The target was 39S ribosomal protein L53, mitochondrial-like, from Comatulida, a protein of the large subunit of the mitochondrial ribosome; the sequence used may be only one domain of it. The binder was an 84-residue helical minibinder, altered a few residues at a time, with each variant compared against the best design so far. All structures and outcomes here were computed with a structure prediction model, and none has been tested by experiment.

Target sequence: MARSIIVKGTTLKFVKSIQVHFCPWQDDVHSARLFLMYMSSKSMLETNPNCAVTGVVKNNRSQPTIHIGFEDGKQLLFKSSNLTLHEMLKKLVSWTDEREKKEEASS

Starting binder sequence: MTHEERVERNTRYAMRQLREFLKLSGRKVDLKKIRRYIRLFLEEGLPAEGAAAIAQTIAVNRDSDKQVMEIHEEGVRESRKALQ

Backbone model:
């Protein structure tokens, strides 16, 4: 994978937890695996060392899902079978950007 | 291609993905142990991408040997149900 920034502005600021659920016997787990990999990187850890990033293995042939819990209690859910890494990161950035604007308005 | 050749090819793929993950995350793991575990899955017919995902999950969660073997045994049972 090239060095390039996949989606500009990607951050785990405001994110409490990420759980990536997947069934390894399925053939639709690639984007979920990439998501887990990139969210576990050193650069993502540096944006929020307190964010818990975990994988959850399912053996029931379920589709992969990604559960993102924000510090304000809101949750973002991806059904990643039909989503690319880029699409999921753009959506995450939109949610963190929204919260950044709210934080700036409050200060 | 024989079963053995497919397992070896898929093992190489999964281990390449794991090494990339380790480079990005800075984590350290017992590569020989993980290779042994994912090979057990691959011998039972697990897809290469699933093996890579399991390897990464072990590294992320720091799963114990017992937890990995429980995942394998459950997975074999579920795979065999799909063939019935």
């Amino acid at each position: 994978m090239a060095r390039s920034i996949i989606v500009k502005g990607t951050t785990l600021k405001f994110v409490k937890s990420i759980q990536v659920h997947f069934c390894p016997w399925q053939d639709d787990v690639h984007s979920a695996r990439l998501f887990l990999m990139y969210m576990s990187s050193k650069s993502m850890l540096e944006t929020n060392p307190n964010c818990a990033v975990t994988g959850v293995v399912k053996n029931n042939r379920s589709q992969p899902t990604i559960h993102i819990g924000f510090e304000d209690g809101k949750q973002l859910l991806f059904k990643s079978s039909n989503l690319t890494l880029h699409e999921m990161l753009k959506k995450l950035v939109s949610w963190t950007d929204e919260r950044e604007k709210k934080e700036e308005a409050s200060s | 291609m024989t079963h053995e050749e497919r397992v070896e090819r898929n093992t190489r793929y999964a281990m390449r993905q794991l090494r990339e993950f380790l480079k990005l995350s800075g984590r350290k793991v017992d590569l020989k142990k993980i290779r042994r575990y994912i090979r057990l899955f691959l011998e039972e017919g697990l897809p290469a991408e699933g093996a890579a995902a399991i390897a990464q999950t072990i590294a992320v969660n720091r799963d114990s040997d017992k937890q990995v073997m429980e995942i394998h045994e459950e997975g074999v049972r579920e795979s065999r149900k799909a063939l019935q």

In the starting model, binder helices 1, 3 and 4 and the loop before helix 3 faced the target. Binder Q17 and E49 met target R33, E49 through a salt bridge. Binder F21 and L24 lay against target M37, and L46 and P47 against target W25. Further along helix 3, binder A53, I54, T57 and V60 covered a mostly nonpolar stretch including target F22, P24, L36 and V57. On helix 4, binder I71 met V57, E74 and E78 met N59, and S79 met W25.

The first variant joined three helix 3 replacements, A52S, A53W and T57K. In the starting design, A52 sat on target R33, A53 on F22 and R33, and T57 on F22, G55 and V57. The A52S/A53W/T57K variant was predicted to bind the target worse, so the starting design remained the current lead. W53 spread over V20, F22, V29, A32, R33 and L36 and hydrogen-bonded to the backbone of V29, while S52 and K57 kept their old neighbors. More contact did not mean a better prediction; a likely cost was the lysine's charge beside nonpolar F22 and V57.

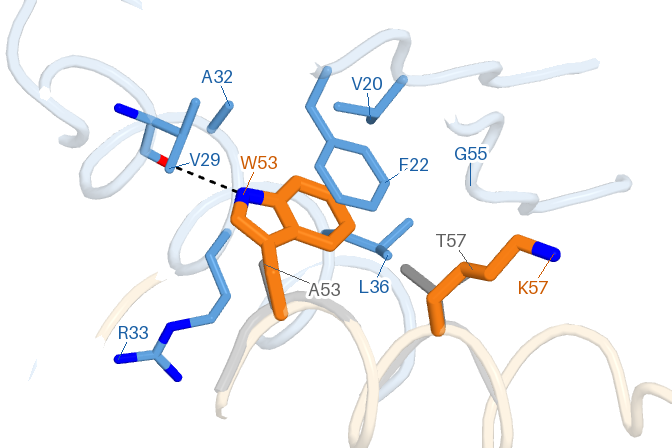
A53W and T57K in close-up, old side chains gray and new ones orange, with target residues including F22, V29, R33 and L36 in blue. Here and below, any dashes link polar atoms that lie close in one sampled model; the text goes by what most predictions agree on, which may be fewer bonds.

Next came A53D on helix 3 with V76M and A82E on helix 4. A53 touched target F22 and R33, V76 only grazed W25, and A82 only grazed R61. Introducing A53D/V76M/A82E was predicted to lower binding to the target by a large margin, and the lead stood. D53 and E82 formed salt bridges with R33 and R61, but M76 found no lasting partner, Q17 lost its contacts with R33, and L24 came away from M37. The aspartate's charge may have sat poorly beside nonpolar F22, whatever it gained from R33.

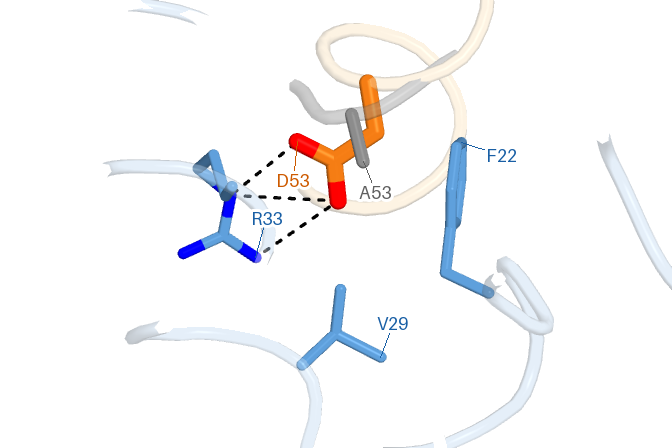
A53D in close-up, with target residues F22, V29 and R33.

The next variant held L24G on helix 1, L46F in the loop and G75H on helix 4. L24 rested on target M37 and shared a backbone hydrogen bond with K42, L46 covered P24 and W25, and G75 just reached W25 and N59. It was L24G/L46F/G75H whose consequences for binding were modelled here: binding worsened, and the lead was unchanged. F46 still covered P24 and W25, and H75 added contacts with P24, W25, K58 and N59. G24 kept the backbone bond but had no side chain to set against M37, a plausible loss of nonpolar contact.

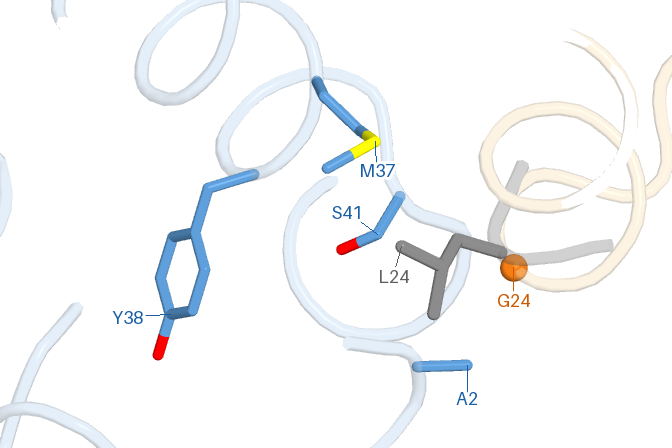
L24G in close-up, with target residues A2, M37, Y38 and S41.

S25Q on helix 1 was then combined with A53E and V60Y on helix 3. S25 skimmed target S40, S41 and K42, A53 touched F22 and R33, and V60 lay against L36 and T54. The S25Q/A53E/V60Y variant was predicted to bind far worse and was set aside. The model could not place this complex reliably, so the new contacts are unknown and no reason can be read from them.

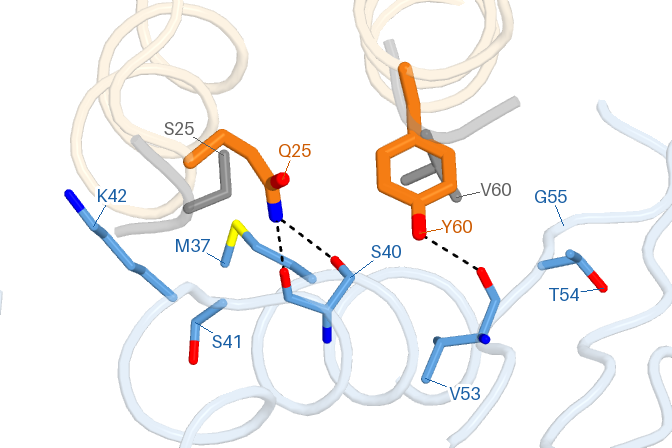
V60Y and S25Q in close-up, with target residues including M37, S40, K42 and T54.

L46F returned, now with Q56N and N61Q on helix 3. L46 covered target P24 and W25, Q56 hydrogen-bonded to both the side chain and backbone of R33, and N61 bonded to the backbone of G55. Introducing L46F/Q56N/N61Q was predicted to lower binding strongly, so the starting design still led. F46 and Q61 preserved the contacts of the residues they replaced. N56 stayed against R33 without either hydrogen bond, which may have left a polar side chain poorly satisfied.

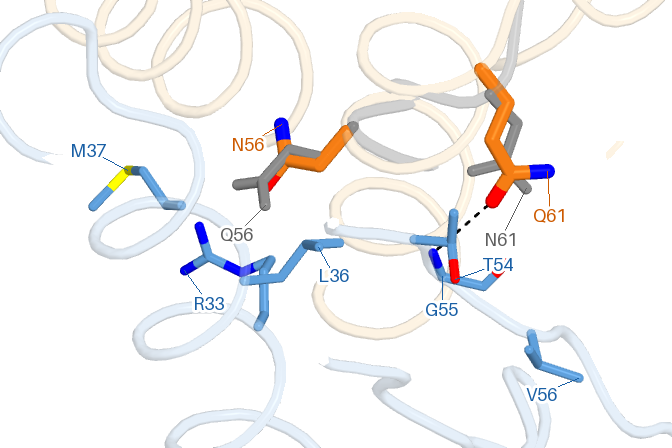
Q56N and N61Q in close-up, with target residues including R33, L36, M37 and G55.

The following variant carried L24P, P47F and Q56G. L24 met target M37 and paired with K42 through the backbone, P47 sat on W25, and Q56 hydrogen-bonded to R33. It was L24P/P47F/Q56G whose consequences were computed here: binding worsened greatly, and nothing was carried forward. F47 reached W25, Q26 and D27. P24, however, lost the backbone pairing, as expected of a residue with no backbone N–H to offer, and G56 only skimmed L36 and M37. The separate costs cannot be divided.

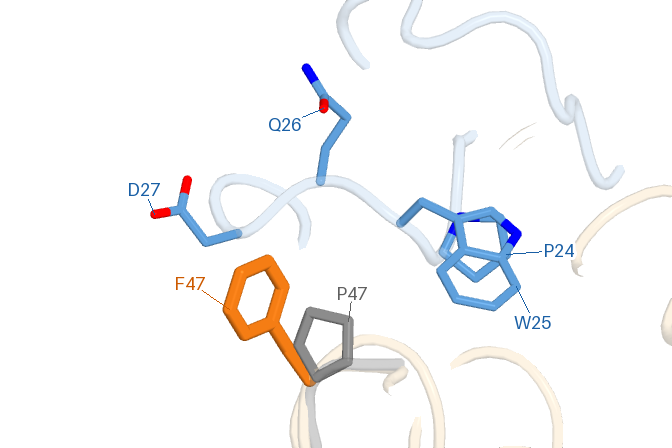
P47F in close-up, with target residues P24, W25, Q26 and D27.

E20S on helix 1, L46F in the loop and E49I on helix 3 came next. E20 grazed target M37, L46 covered P24 and W25, and E49 touched V29, hydrogen-bonded to H30 and formed a salt bridge with R33. The E20S/L46F/E49I variant was predicted to bind much worse, and the lead held. F46 kept its place, S20 had no stable contact, and I49 kept only V29. A nonpolar side chain may have suited the polar surroundings of H30 and R33 poorly.

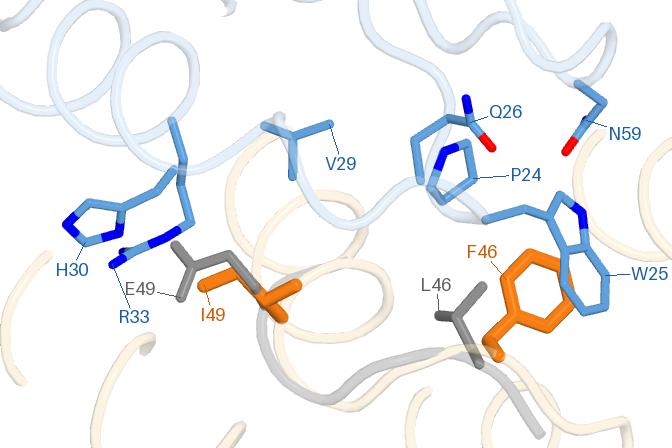
E49I and L46F in close-up, with target residues including P24, W25, H30 and R33.

L46F was next joined by Q56V on helix 3 and S79F on helix 4. L46 covered target P24 and W25, Q56 hydrogen-bonded to R33, and S79 lay on W25. Introducing L46F/Q56V/S79F was predicted to raise binding to the target, and all three replacements were carried into the new lead. F46 and F79 both lay on W25, while V56 covered R33, L36 and M37. Y13 also gained a hydrogen bond to R33, though V60 left T54. The likely benefit was more nonpolar and aromatic surface against similar target residues; the three shares were not separated.

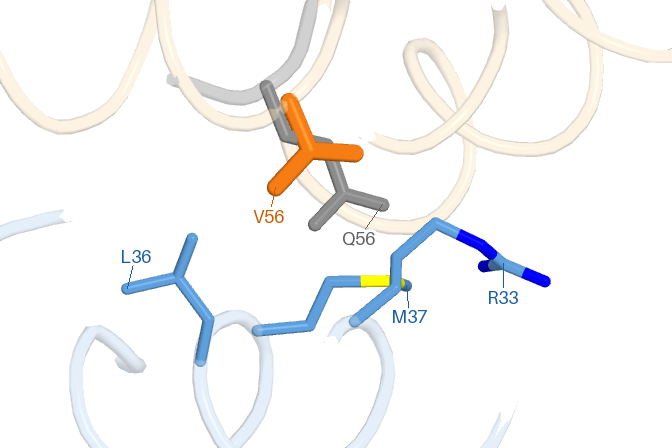
Q56V in close-up, with target residues R33, L36 and M37.

On this lead, I54L and N61E on helix 3 were paired with F79I on helix 4. I54 touched target F22, P24 and V57, N61 hydrogen-bonded to the backbone of G55, and F79 lay on W25. It was I54L/N61E/F79I whose consequences were modelled here: binding worsened, and the lead was kept. E61 retained the bond to G55, but L54 only skimmed F22 and V57, and I79 only brushed W25. Replacing an aromatic ring beside the tryptophan with an aliphatic chain may have contributed.

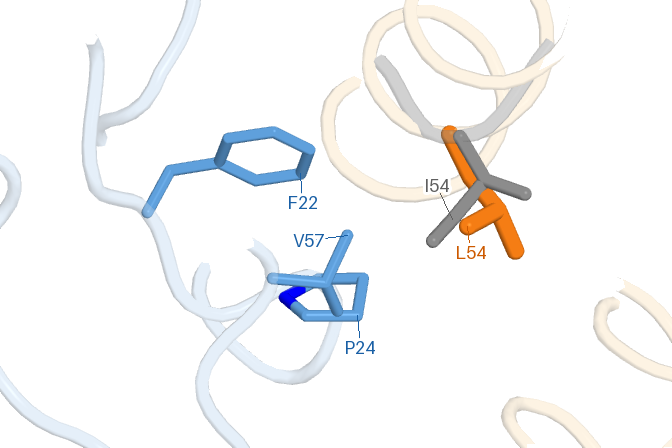
I54L in close-up, with target residues F22, P24 and V57.

Then S25D on helix 1, V56T on helix 3 and F79Y on helix 4 were tried together. S25 skimmed target S40, S41 and K42, V56 covered R33, L36 and M37, and F79 lay on W25. The S25D/V56T/F79Y variant was predicted to bind worse and was not kept. D25 and Y79 held their predecessors' contacts, and R27 gained a hydrogen bond to the backbone of S40. T56 kept L36 and M37 but left R33, and its added polarity may have been a poorer match for those nonpolar neighbors.

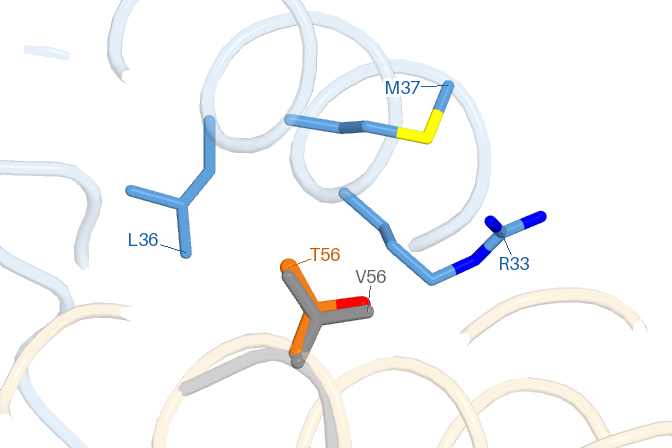
V56T in close-up, with target residues R33, L36 and M37.

The next trio was E49G on helix 3 with F79R and A82E on helix 4. E49 bonded to target H30 and formed a salt bridge with R33, F79 lay on W25, and A82 touched R61. Introducing E49G/F79R/A82E was predicted to leave binding about the same, so the lead was not replaced. G49 gave up the contacts with H30 and R33 and only grazed V29, while R79 still covered W25 and E82 still met R61. Opposite charge at E82 and R61 may have offset part of the loss.

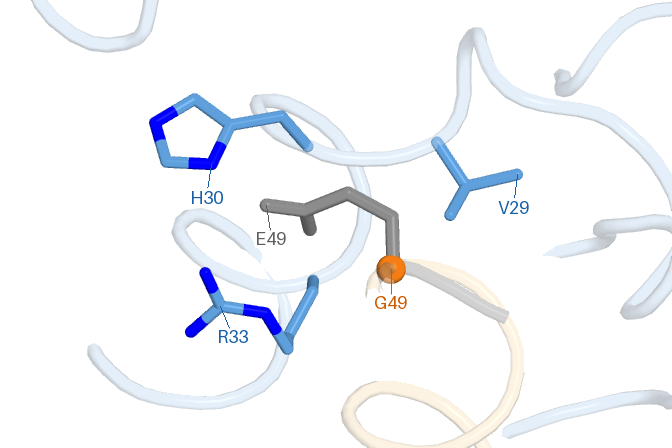
E49G in close-up, with target residues V29, H30 and R33.

F21M on helix 1 was grouped with E49P and A53G on helix 3. F21 lay against target M37 and S40, E49 engaged H30 and R33, and A53 touched F22 and R33. It was F21M/E49P/A53G whose consequences were computed here: binding worsened severely, and the lead stayed in place. M21 kept M37 but lost S40, P49 traded the salt bridge for a backbone hydrogen bond to R33, and G53 only skimmed its old neighbors. Proline and glycine both tend to disturb helices, a likely part of the cost.

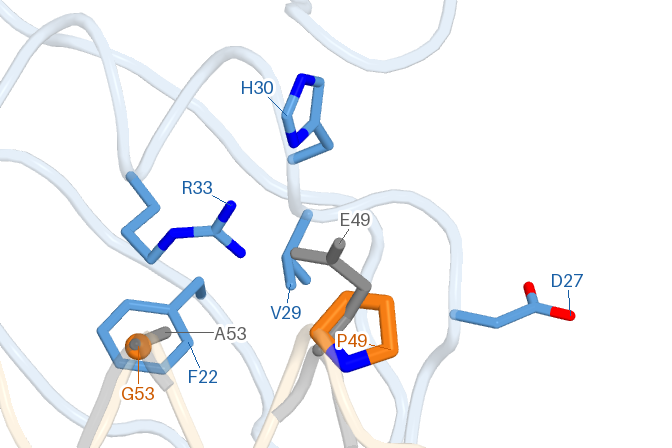
E49P and A53G in close-up, with target residues including F22, V29, H30 and R33.

Q17E on helix 1, G50M on helix 3 and G75A on helix 4 followed. Q17 hydrogen-bonded to target R33, G50 came near P24, Q26 and V29, and G75 near W25 and N59. The Q17E/G50M/G75A variant was predicted to bind far worse and was discarded. With no dependable placement of the complex, its contacts cannot explain the fall.

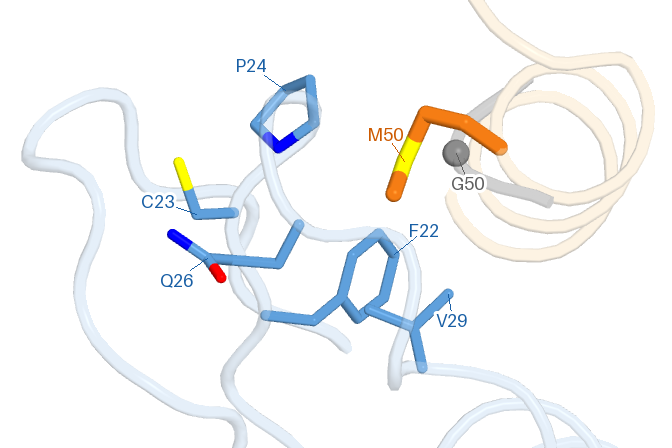
G50M in close-up, with target residues including P24, Q26 and V29.

Three residues without lasting target contacts were then changed: E8R on helix 1, D30S in a loop and A51V on helix 3. Introducing E8R/D30S/A51V was predicted to raise binding to the target, and all three joined the lead. R8 and S30 still touched nothing on the target, and V51 merely grazed P24. Elsewhere, A82 gained contact with W25 and a backbone hydrogen bond to R61, while I54 lost V57. These modest shifts do not clearly explain the gain.

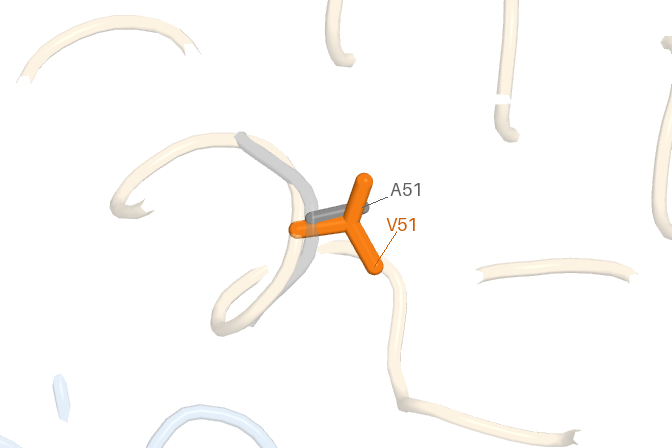
A51V in close-up, with no target residue near enough to be drawn.

Against the updated lead, S25Q on helix 1 was tested with A53W on helix 3 and E78L on helix 4. S25 skimmed target S40, S41 and K42, A53 touched F22 and R33, and E78 lay against N59. It was S25Q/A53W/E78L whose consequences were modelled here: binding worsened greatly, and the lead was untouched. The complex again lacked a reliable arrangement, leaving the cause open.

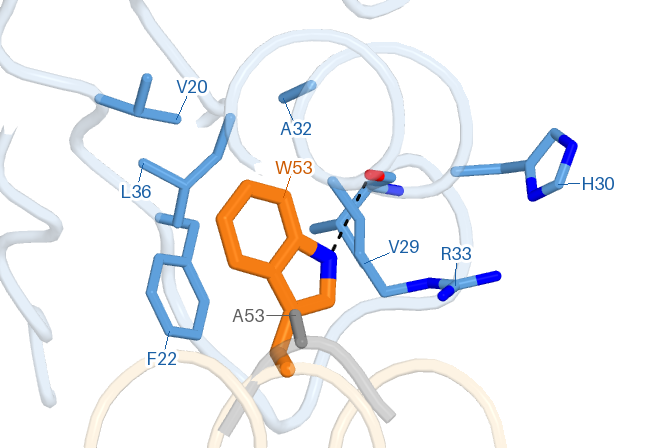
A53W in close-up, with target residues including F22, V29, R33 and L36.

F46Y in the loop was tried with A52Q and V60G on helix 3. F46 covered target P24 and W25, A52 grazed R33, and V60 lay on L36. The F46Y/A52Q/V60G variant was predicted to bind far worse, and none of it was kept. Its modelled placement was too uncertain to show what the new side chains did.

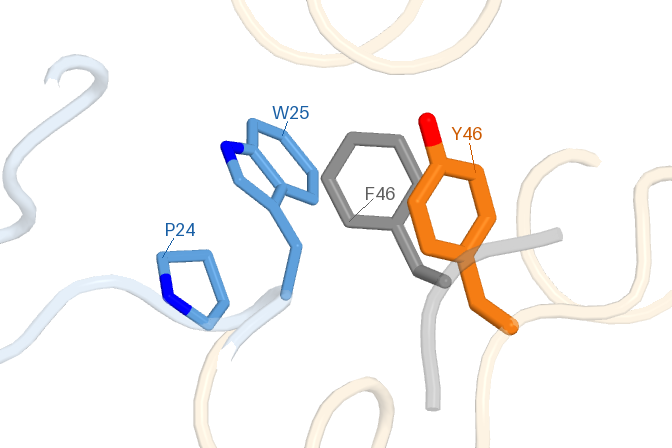
F46Y in close-up, with target residues P24 and W25.

E49G and F79R reappeared, this time with I34F on helix 2. I34 had no lasting target contact, E49 engaged target H30 and R33, and F79 lay on W25. Introducing I34F/E49G/F79R was predicted to leave binding nearly unchanged, so the lead remained. F34 stayed off the interface and G49 only grazed V29. R79 kept W25 but came close to R61, where like charges may have offset some of its benefit. G75 gained a backbone hydrogen bond to W25, while E74 lost its hydrogen bond to N59.

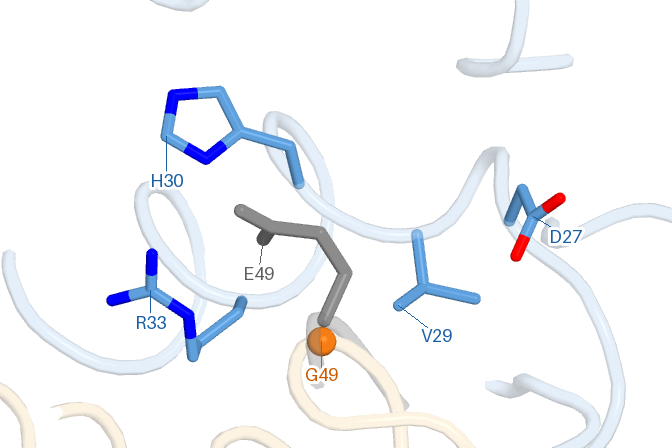
E49G in close-up, with target residues D27, V29, H30 and R33.

The best-ranked design was therefore the starting binder with E8R, D30S, L46F, A51V, Q56V and S79F.

Final binder sequence: MTHEERVRRNTRYAMRQLREFLKLSGRKVSLKKIRRYIRLFLEEGFPAEGVAAIAVTIAVNRDSDKQVMEIHEEGVREFRKALQ

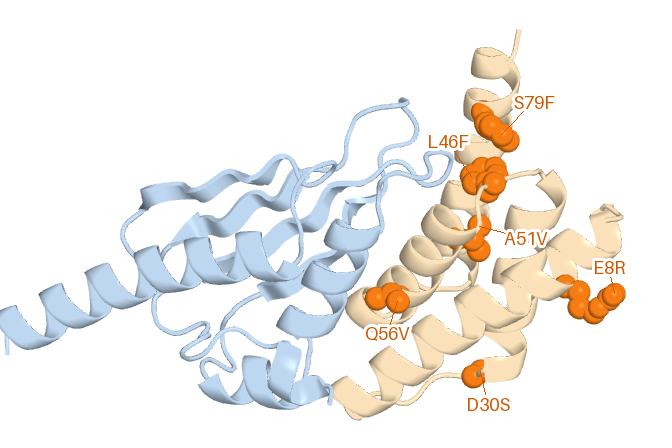
The whole final complex, target pale blue and binder pale orange, with the side chains that differ from the start as orange spheres.

The predictions favored a binder that sets nonpolar and aromatic side chains against this target's nonpolar patches and keeps polar partners for its charged helix. Around target W25 and P24, phenylalanine at binder positions 46 and 79 belonged to the best design, although L46F also appeared in losing combinations. At 79, isoleucine and tyrosine came with losses, while arginine was tolerated alongside E49G.

Near target L36 and M37, position 56 favored valine; asparagine, glycine and threonine all sat in weaker variants. Position 53, facing F22 and R33, favored small alanine: tryptophan, aspartate, glutamate and glycine each accompanied a loss. Nearby, I54, T57 and V60 were best left as they were.

For target R33, Q17 and E49 supplied polar contacts in the final model. E49 was not strictly essential, since glycine held level in two combinations, but isoleucine and proline there came with large losses. On helix 1, F21 and L24 were best kept, with glycine and proline avoided at 24. N61 served the backbone of G55, and longer replacements that kept that bond still appeared in losing variants.

Because replacements were always tested in groups, these are preferences rather than proven single effects. The gain with E8R, D30S and A51V also suggests that positions away from the interface deserve attention, and the losses with W53 and D53 warn against judging a replacement by its new contacts alone.